# Design review: a minibinder for an MTTase N-terminal domain

The target was the MTTase N-terminal domain of tRNA-2-methylthio-N(6)-dimethylallyladenosine synthase from Ruegeria pomeroyi.

Target sequence: KKLFIKTYGCQMNVYDSERMAEALGGQGYVETQSAEDADMILLNTCHIREKAAEKVYSELGRFKGLKAAKPDLKIGVAGCVAQAEGEEIMRRQPLVDLVVGPQSYHRLPELEAKTRA

Starting binder: NPNRRRMLRAFREIYRMYLHHRKLFRDLREEARELIENNPEELEEFIRYILFRFGVELTEEFIRFMWDAFSRLARLSEEEARRLLEYYIRLLQ

In silico complex, binder last:
């Protein structure tokens, strides 16, 4: 399985993305630099800047066509927008399959598995 | 005090970055140095991000504390920054 992580913000988020990729490696994921090749797309978001949530929702719109063409594609939101907005993200954007905040990255293997069940 | 414990966790995570992800630690410090000199408002936004990420309350006291810590960590040599991280970890225990 292939994982594409789009990382927003600073080097702390880069660090977190690398930890999430290591965790999903246990679920059979290898990183790709192409969203079109991915079996999972993960947006590792930064909340602090104003309108950060709206930028995430706009970015999710760009993946709508990919998910339509590839129904097994899973889309996740991580980072501070995930922490701030929680499950509301999935209500506003039904194409989102999982939401995980920074305090819950240890659960990422469990959450990914639930998207495939 | 939950804020103290959460702040301790932030310093421990940065210390793990130094120990196991040295390039990222170096890049983080370079980013902080650039912000201190050129964009101090953006450094404050970064500090607020760190506090929020670790669940620390966004008070003036905690923002100022973390700002002072990060400014010192960014300007020191890598070995001195390591020692300062160890100092903050001990201080907050």
């Amino acid at each position: 399985k292939k994982l594409f992580i789009k990382t927003y913000g600073c080097q702390m988020n880069v660090y977190d993305s690398e930890r999430m990729a290591e965790a999903l490696g246990g679920q059979g994921y290898v990183e790709t630099q192409s969203a079109e090749d991915a079996d999972m797309i993960l947006l590792n978001t930064c909340h602090i800047r104003e309108k950060a949530a709206e930028k995430v929702y706009s970015e999710l719109g760009r993946f709508k066509g990919l998910k339509a063409a590839k129904p097994d594609l899973k889309i996740g939101v991580a980072g501070c927008v995930a922490q701030a907005e929680g499950e509301e993200i999935m209500r506003r954007q039904p194409l989102v399959d999982l939401v995980v905040g920074p305090q819950s990255y240890h659960r990422l293997p469990e959450l990914e598995a639930k998207t495939r069940a | 005090n939950p804020n103290r414990r959460r702040m301790l966790r932030a310093f421990r995570e940065i210390y793990r970055m130094y120990l196991h992800h040295r390039k990222l630690f170096r890049d983080l410090r370079e980013e902080a140095r650039e912000l201190i000199e050129n964009n101090p408002e953006e450094l404050e936004e970064f500090i607020r991000y760190i506090l929020f990420r670790f669940g620390v309350e966004l008070t003036e006291e905690f923002i100022r504390f973390m700002w002072d810590a990060f400014s010192r960590l960014a300007r020191l040599s890598e070995e001195e920054a390591r020692r300062l991280l160890e100092y903050y970890i001990r201080l907050l225990q």

All structures and binding outcomes here were computed, not measured.

## The target's Y15 face and cysteine patch

Round 1 made E13N+L28Y in the binder. E13, in helix 1, had hydrogen-bonded to and packed against target Y15, while L28, in helix 2, had rested on target Q11. One would expect this variant to bind more weakly than the starting design, which remained the incumbent. No reliable pose emerged. The shorter asparagine may have fallen short of Y15, or the tyrosine may have crowded Q11.

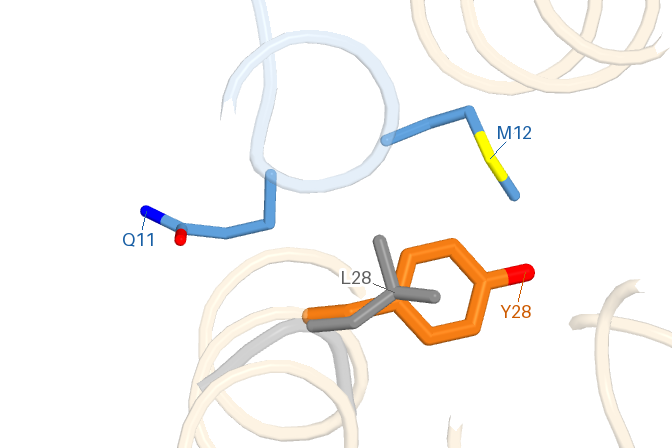
L28Y near target Q11 and M12, overlaid on the earlier pose, with the old side chain gray, the new one orange and target residues blue. Only one of the repeated predictions is pictured each time, with dashes for its possible hydrogen bonds; the text goes by what most predictions agree on, which may be fewer bonds.

Round 2 tried Y49V+R53M in helix 3. Y49 had packed against target C10, M12, C46, I48 and C80 and hydrogen-bonded to N13. R53 had touched target M12 and P102 and formed a salt bridge with D16. Predicted engagement of the target waned, and the pair was dropped. The model could not place the variant confidently, plausibly because valine fills much less space than a ring and methionine cannot pair with an acid.

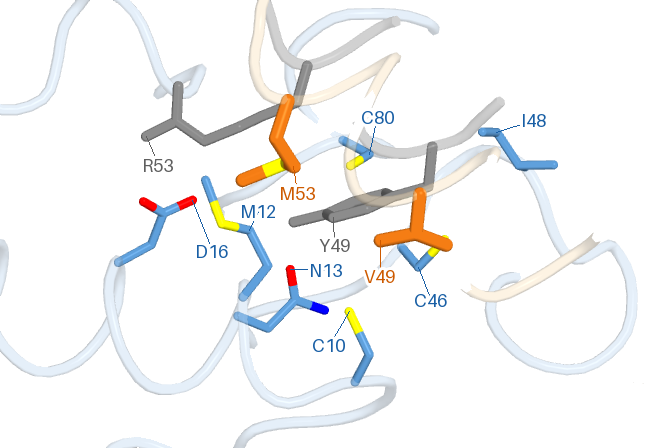
Y49V+R53M with target C10, M12, N13, D16, C46, I48 and C80.

Round 3 introduced D27N+F52M. D27 had lain against target Q11, and F52 had packed on target C80, Q83 and A84, its backbone hydrogen-bonding to Q83. Carrying these mutations, the binder was predicted to bind better, and it became the incumbent. N27 added a hydrogen bond to Q11. M52 still touched C80 and Q83, and the backbones of both M52 and R53 now bonded to target Q103. Either the new amide or a better seating of helix 3 could have explained the gain.

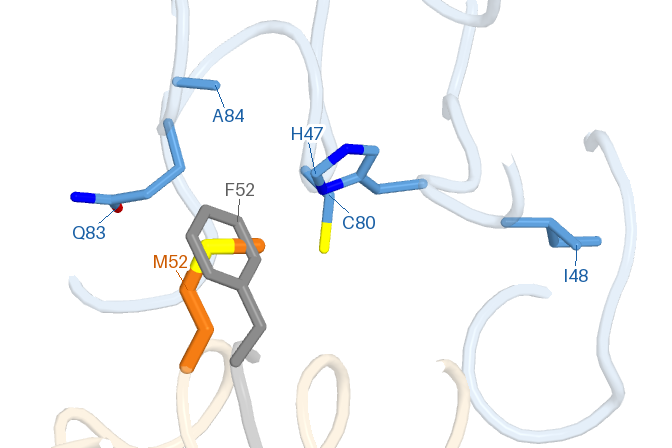
F52M beside target C80, Q83 and A84.

Round 4 tested R16H+L28V. Binder R16 had only grazed target Y15, and L28 had sat against target Q11. One would expect the variant to bind far more weakly than the incumbent, and it was set aside. It had no dependable pose. Such modest contacts hardly explained the loss, although valine's poor fit to helices may have contributed.

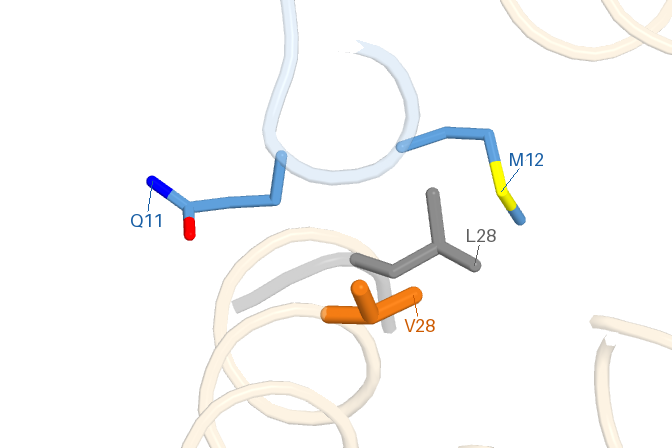
L28V near target Q11 and M12.

Round 5 made E45D+Y49F. E45 had brushed target R49, while binder Y49 now packed against target C10, M12 and C80 and hydrogen-bonded to N13. Modelled engagement intensified, and both mutations were carried forward. D45 settled against target I48. F49 gave up the hydrogen bond but contacted target C10, M12, N13, C46, I48 and C80. A ring without a hydroxyl probably suited this largely nonpolar patch, though D45 may have shared the credit.

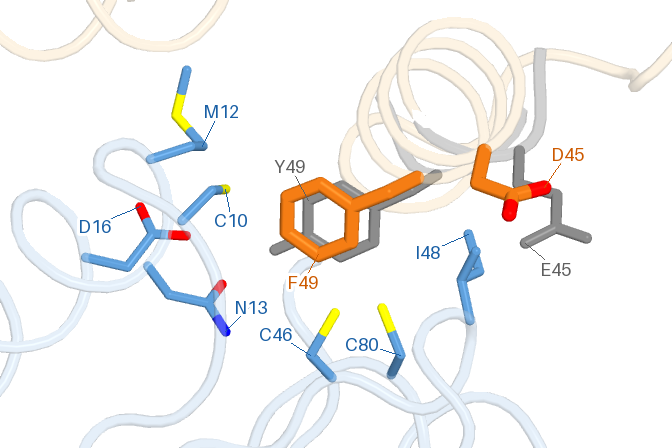
E45D+Y49F among target C10, M12, N13, C46, I48 and C80.

## The target's E18–R19 edge and the region around D16

Round 6 tried L24N+F65M. L24, in helix 2, had packed against target V14 and Y15, whereas F65, in helix 4, had made no lasting target contact. With this pair, the binder was predicted to bind far better and took over as incumbent. N24 stayed against Y15 and hydrogen-bonded to target E18 and R19. Elsewhere, binder R53 gained packing on target M12, and binder N27 lost its bond to target Q11. An amide both donates and accepts hydrogen bonds, which likely suited the neighboring acid and base. M65 remained off the interface, but an indirect contribution could not be excluded.

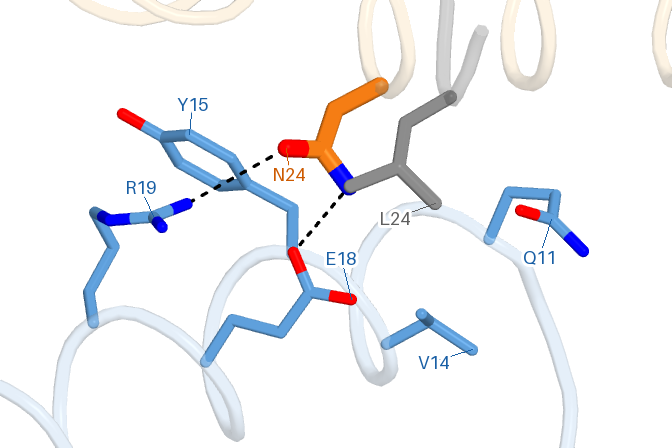
L24N with target V14, Y15, E18 and R19.

Round 7 tested N24T+F54L. N24 had linked target E18 and R19 beside Y15, and F54, in helix 3, had packed on target M12. One would expect much weaker binding than the incumbent's, so neither mutation was kept. The pose was uncertain. Threonine probably could not span the two charged residues, and leucine may have covered M12 less well.

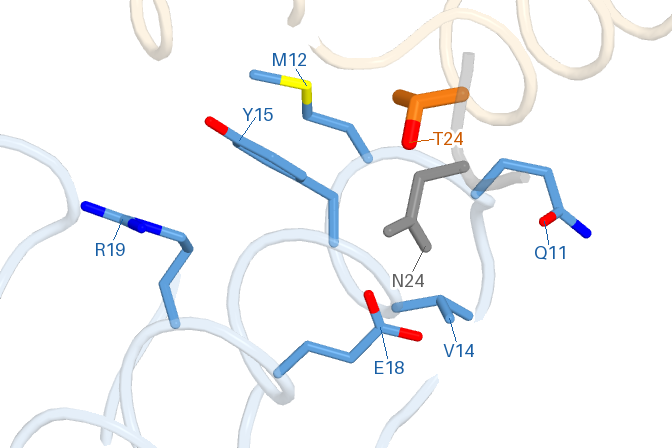
N24T near target V14, Y15, E18 and R19.

Round 8 made R53M+G55T. R53 had paired with target D16, packed on M12 and P102, and bonded to Q103 through its backbone. G55, in the following loop, had lightly touched target Q83 and Q103. Predicted engagement fell sharply, and the incumbent stood. No trustworthy complex was obtained. Methionine necessarily removed the salt bridge, while threonine may have strained a turn that relied on glycine's flexibility.

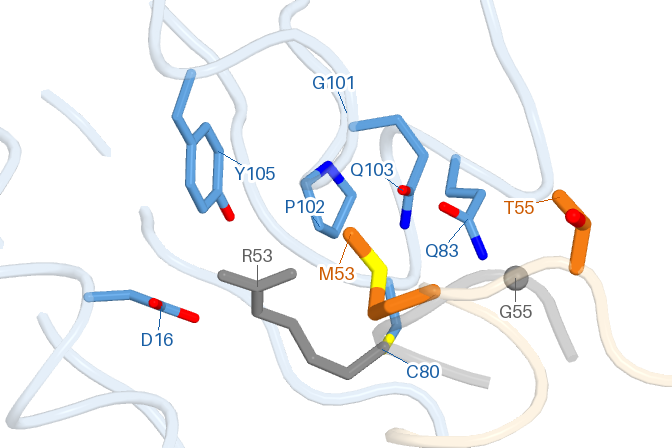
R53M+G55T overlaid on the earlier pose, near target D16, Q83, P102 and Q103.

Round 9 introduced M17Q+N24D. M17, in helix 1, had packed against target M12 and Y15, and N24 had bonded to target E18 and R19. Carrying both, the binder was predicted to bind far worse and was discarded. Its placement was unresolved. Glutamine would have made a nonpolar contact polar, and aspartate would have set a negative charge beside E18 without the amide's hydrogen-bond donor.

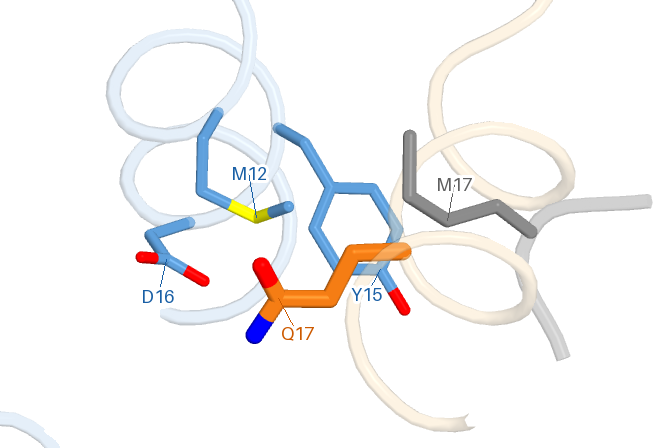
M17Q overlaid on the earlier pose, beside target M12, Y15 and D16.

## The binder's helix 1 and the target's M12 and Y15

Round 10 tried E13Y+F54I. E13 had packed against and hydrogen-bonded to target Y15, and F54 had leaned on target M12. One would expect this variant to bind much more weakly than the incumbent, and it went no further. With no credible pose, the cause was unclear, but a bulky ring at 13 or the missing ring at 54 could have upset the packing.

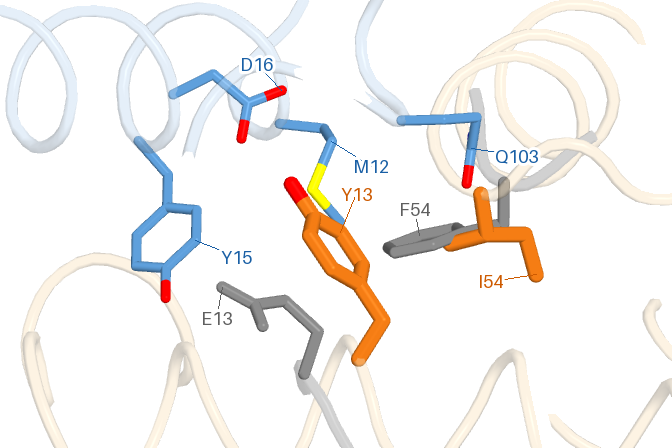
E13Y+F54I overlaid on the earlier pose, with target M12, Y15, D16 and Q103.

Round 11 tested H21S+F49Y. H21, in the loop after helix 1, had packed on target Y15 and R19, while F49 had filled the patch around target C10, C46 and C80. Computed engagement waned, leaving the incumbent in place. S21 touched only Y15. Y49 regained the hydrogen bond to target N13 but lost I48. Binder L28 picked up target M12, and binder E13 stopped packing on Y15. The result agreed with round 5 in suggesting phenylalanine over tyrosine, although the smaller serine could also have been responsible.

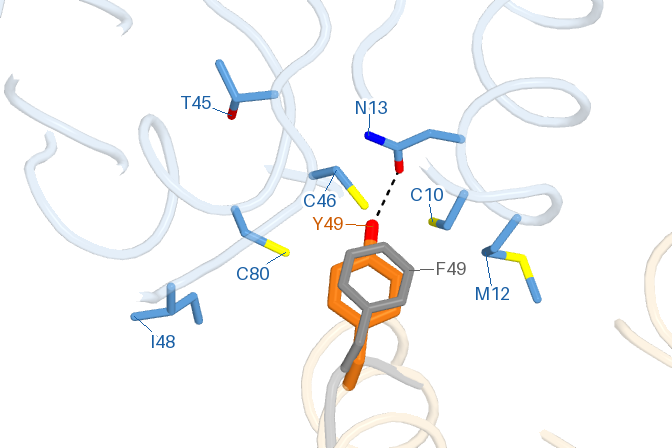
F49Y among target C10, M12, N13, C46, I48 and C80.

Round 12 made R9E+E13R in helix 1. R9 had skimmed target Q103, and E13 had held target Y15 through packing and a hydrogen bond. With these charges exchanged, the binder was predicted to bind about as well as the incumbent, which was retained. E9 made no persistent target contact, and R13 packed on Y15 without the hydrogen bond. That bond therefore seemed dispensable here, perhaps because another long, flexible side chain could still lie against the ring.

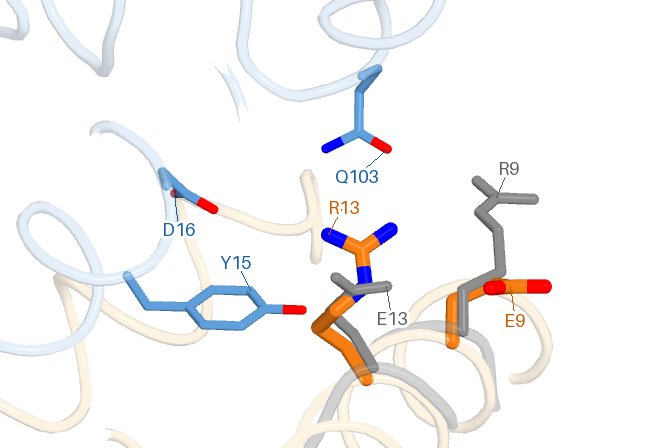
R9E+E13R near target Y15, D16 and Q103.

Round 13 introduced M17R+L28N. M17 had sat against target M12 and Y15, while L28 now only brushed target Q11 and M12. One would expect far weaker binding than the incumbent's, and the pair was rejected. The model found no convincing arrangement. Both mutations replaced hydrophobic side chains with polar ones, possibly spoiling the cover around M12 or the binder's own packing.

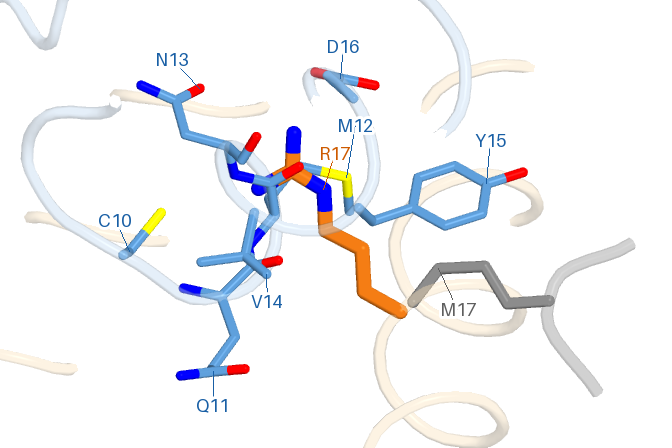
M17R overlaid on the earlier pose, beside target M12, Y15 and D16.

## The target's acidic residues and the binder's helices 2 and 3

Round 14 tried N24E+R53E. N24 had hydrogen-bonded to target E18 and R19, and R53 had formed the salt bridge to target D16. Predicted engagement dropped steeply, and the variant was abandoned. No firm pose was found. Each glutamate would have faced a target acid, making repulsion a likely cause.

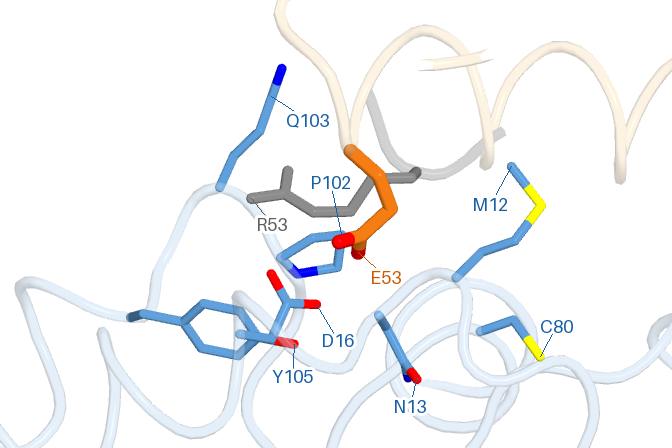
R53E near target M12, D16, P102 and Q103.

Round 15 tested L28Y+R53Q. L28 had made glancing contact with target Q11 and M12, and R53 had reached past target M12 and P102 to D16. Carrying this pair, the binder was predicted to bind far worse than the incumbent, which stayed. The complex was again poorly defined. Glutamine lacks arginine's reach and charge, but L28Y had also accompanied a loss in round 1, so either could have mattered.

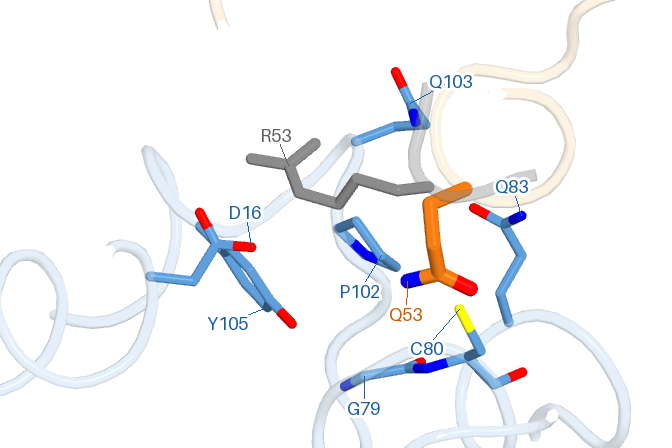
R53Q overlaid on the earlier pose, near target D16, P102 and Q103.

Round 16 made E13P+R53V. E13 had contacted target Y15, and R53 had contacted target M12, D16, P102 and Q103. One would expect this variant to bind much more weakly, and it was not kept. It yielded no usable pose. Proline likely disrupted helix 1, and valine could not have preserved the salt bridge.

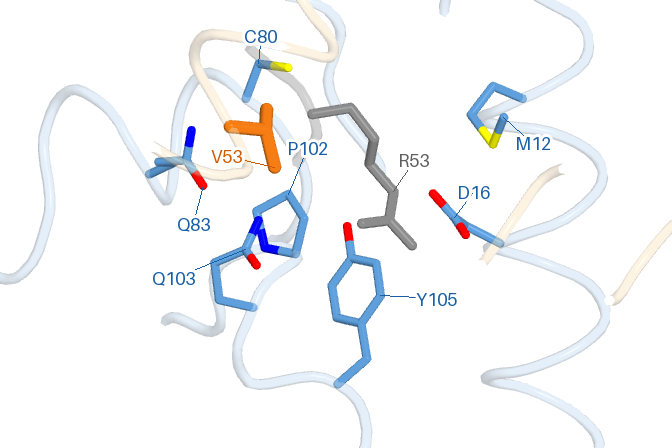
R53V overlaid on the earlier pose, with target M12, D16, P102 and Q103.

Round 17 introduced N24V+L28Y. N24 had touched target Y15 and bonded to E18 and R19, while L28 had grazed target Q11 and M12. Modelled engagement declined greatly, and the incumbent held. V24 packed on target Q11, V14 and Y15, and Y28 on Q11 and M12. Binder E13 gained a salt bridge to target R19 and binder H21 a hydrogen bond to E18. However, binder R16 came close to the like-charged R19, and binder F49 lost target N13. The new contacts apparently could not offset that repulsion and the loss of asparagine's bonds.

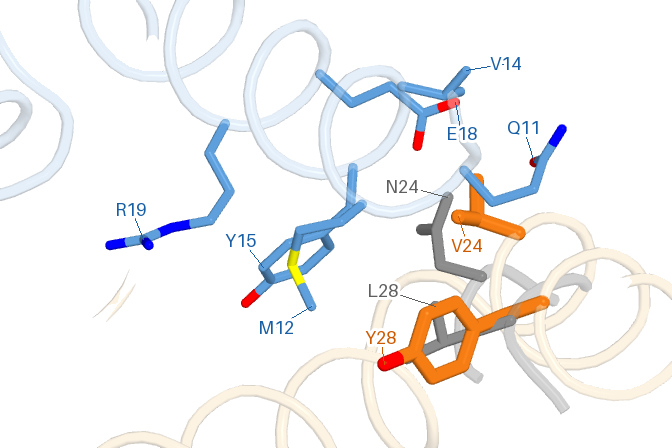
N24V+L28Y with target Q11, M12, V14, Y15, E18 and R19.

Round 18 tried F49E+F54H. F49 had occupied the target's cysteine patch, and F54 had packed against target M12. With these mutations, the binder was predicted to bind far worse and was dropped. E49 hydrogen-bonded to target N13 and the C10 backbone and still touched C10 and C46, but it lost M12, I48 and C80. H54 merely skimmed target Q103, and binder E13 lost its bond to target Y15. Polar bonds seemed a poor exchange for aromatic packing.

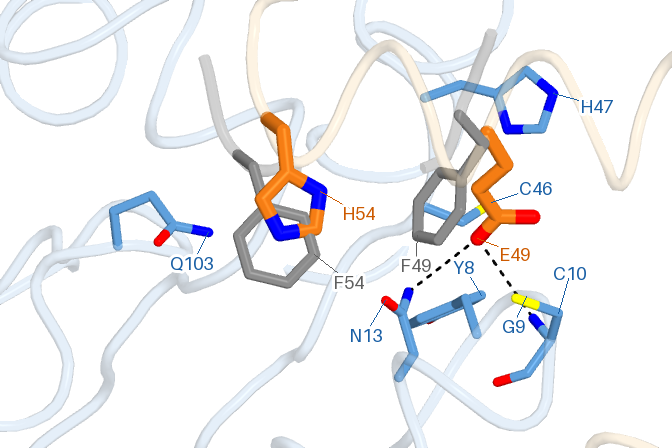
F49E+F54H near target C10, N13, C46 and Q103.

Round 19 tested N27E+F54Y. N27 had rested on target Q11, and F54 on target M12. One would expect the variant to bind far more weakly than the incumbent, which was kept. No pose was reliable enough to explain the loss, though an added charge at 27 or a buried hydroxyl at 54 may have been unfavorable.

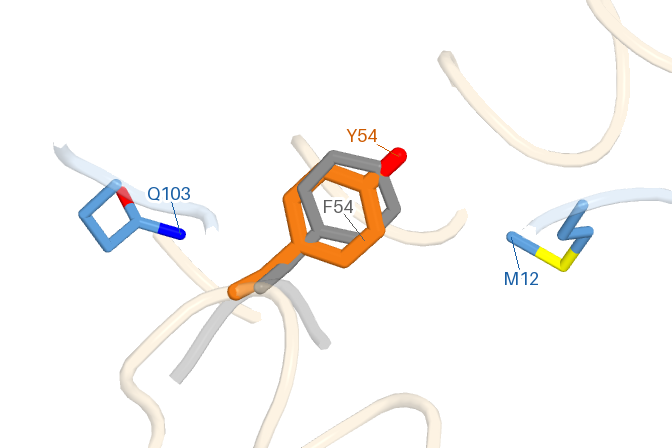
F54Y beside target M12 and Q103.

## The resulting design

The best design came from round 6 and carried L24N+D27N+E45D+Y49F+F52M+F65M. It was predicted to bind far better than the starting binder, with a confidently modelled interface.

Final binder: NPNRRRMLRAFREIYRMYLHHRKNFRNLREEARELIENNPEELEDFIRFILMRFGVELTEEFIRMMWDAFSRLARLSEEEARRLLEYYIRLLQ

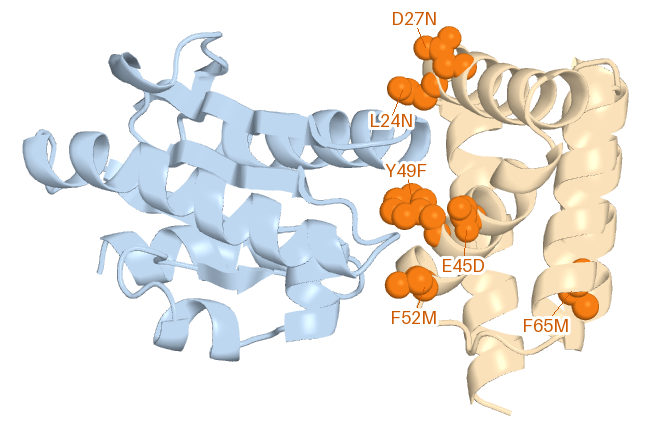
The final complex, with the target pale blue, the binder pale orange and the mutated side chains as orange spheres.

## What this target wants

The predictions favored nonpolar cover over the target's cysteine patch and M12. Binder F49 filled the patch, while M17, I50 and F54 surrounded M12. Variants with a smaller or more polar residue at 49, a polar residue at 17, or any tested replacement at 54 all fared worse.

At the charged edges, the predictions favored arginine at binder position 53, paired with target D16, and asparagine at 24, bonding to target E18 and R19. Every tested replacement of R53 or N24 accompanied a loss, and acids at either position looked especially ill suited.

Binder H21 and a long side chain at 13, glutamate or arginine, lay against target Y15. Binder N27 and E31 met target Q11, D45 touched I48, and the M52 backbone bonded to Q83. The predictions also favored leaving binder L28 alone despite its light contacts, and keeping proline out of helix 1. Because every round changed two residues, these preferences were inferred from pairs, and none was established for a single mutation.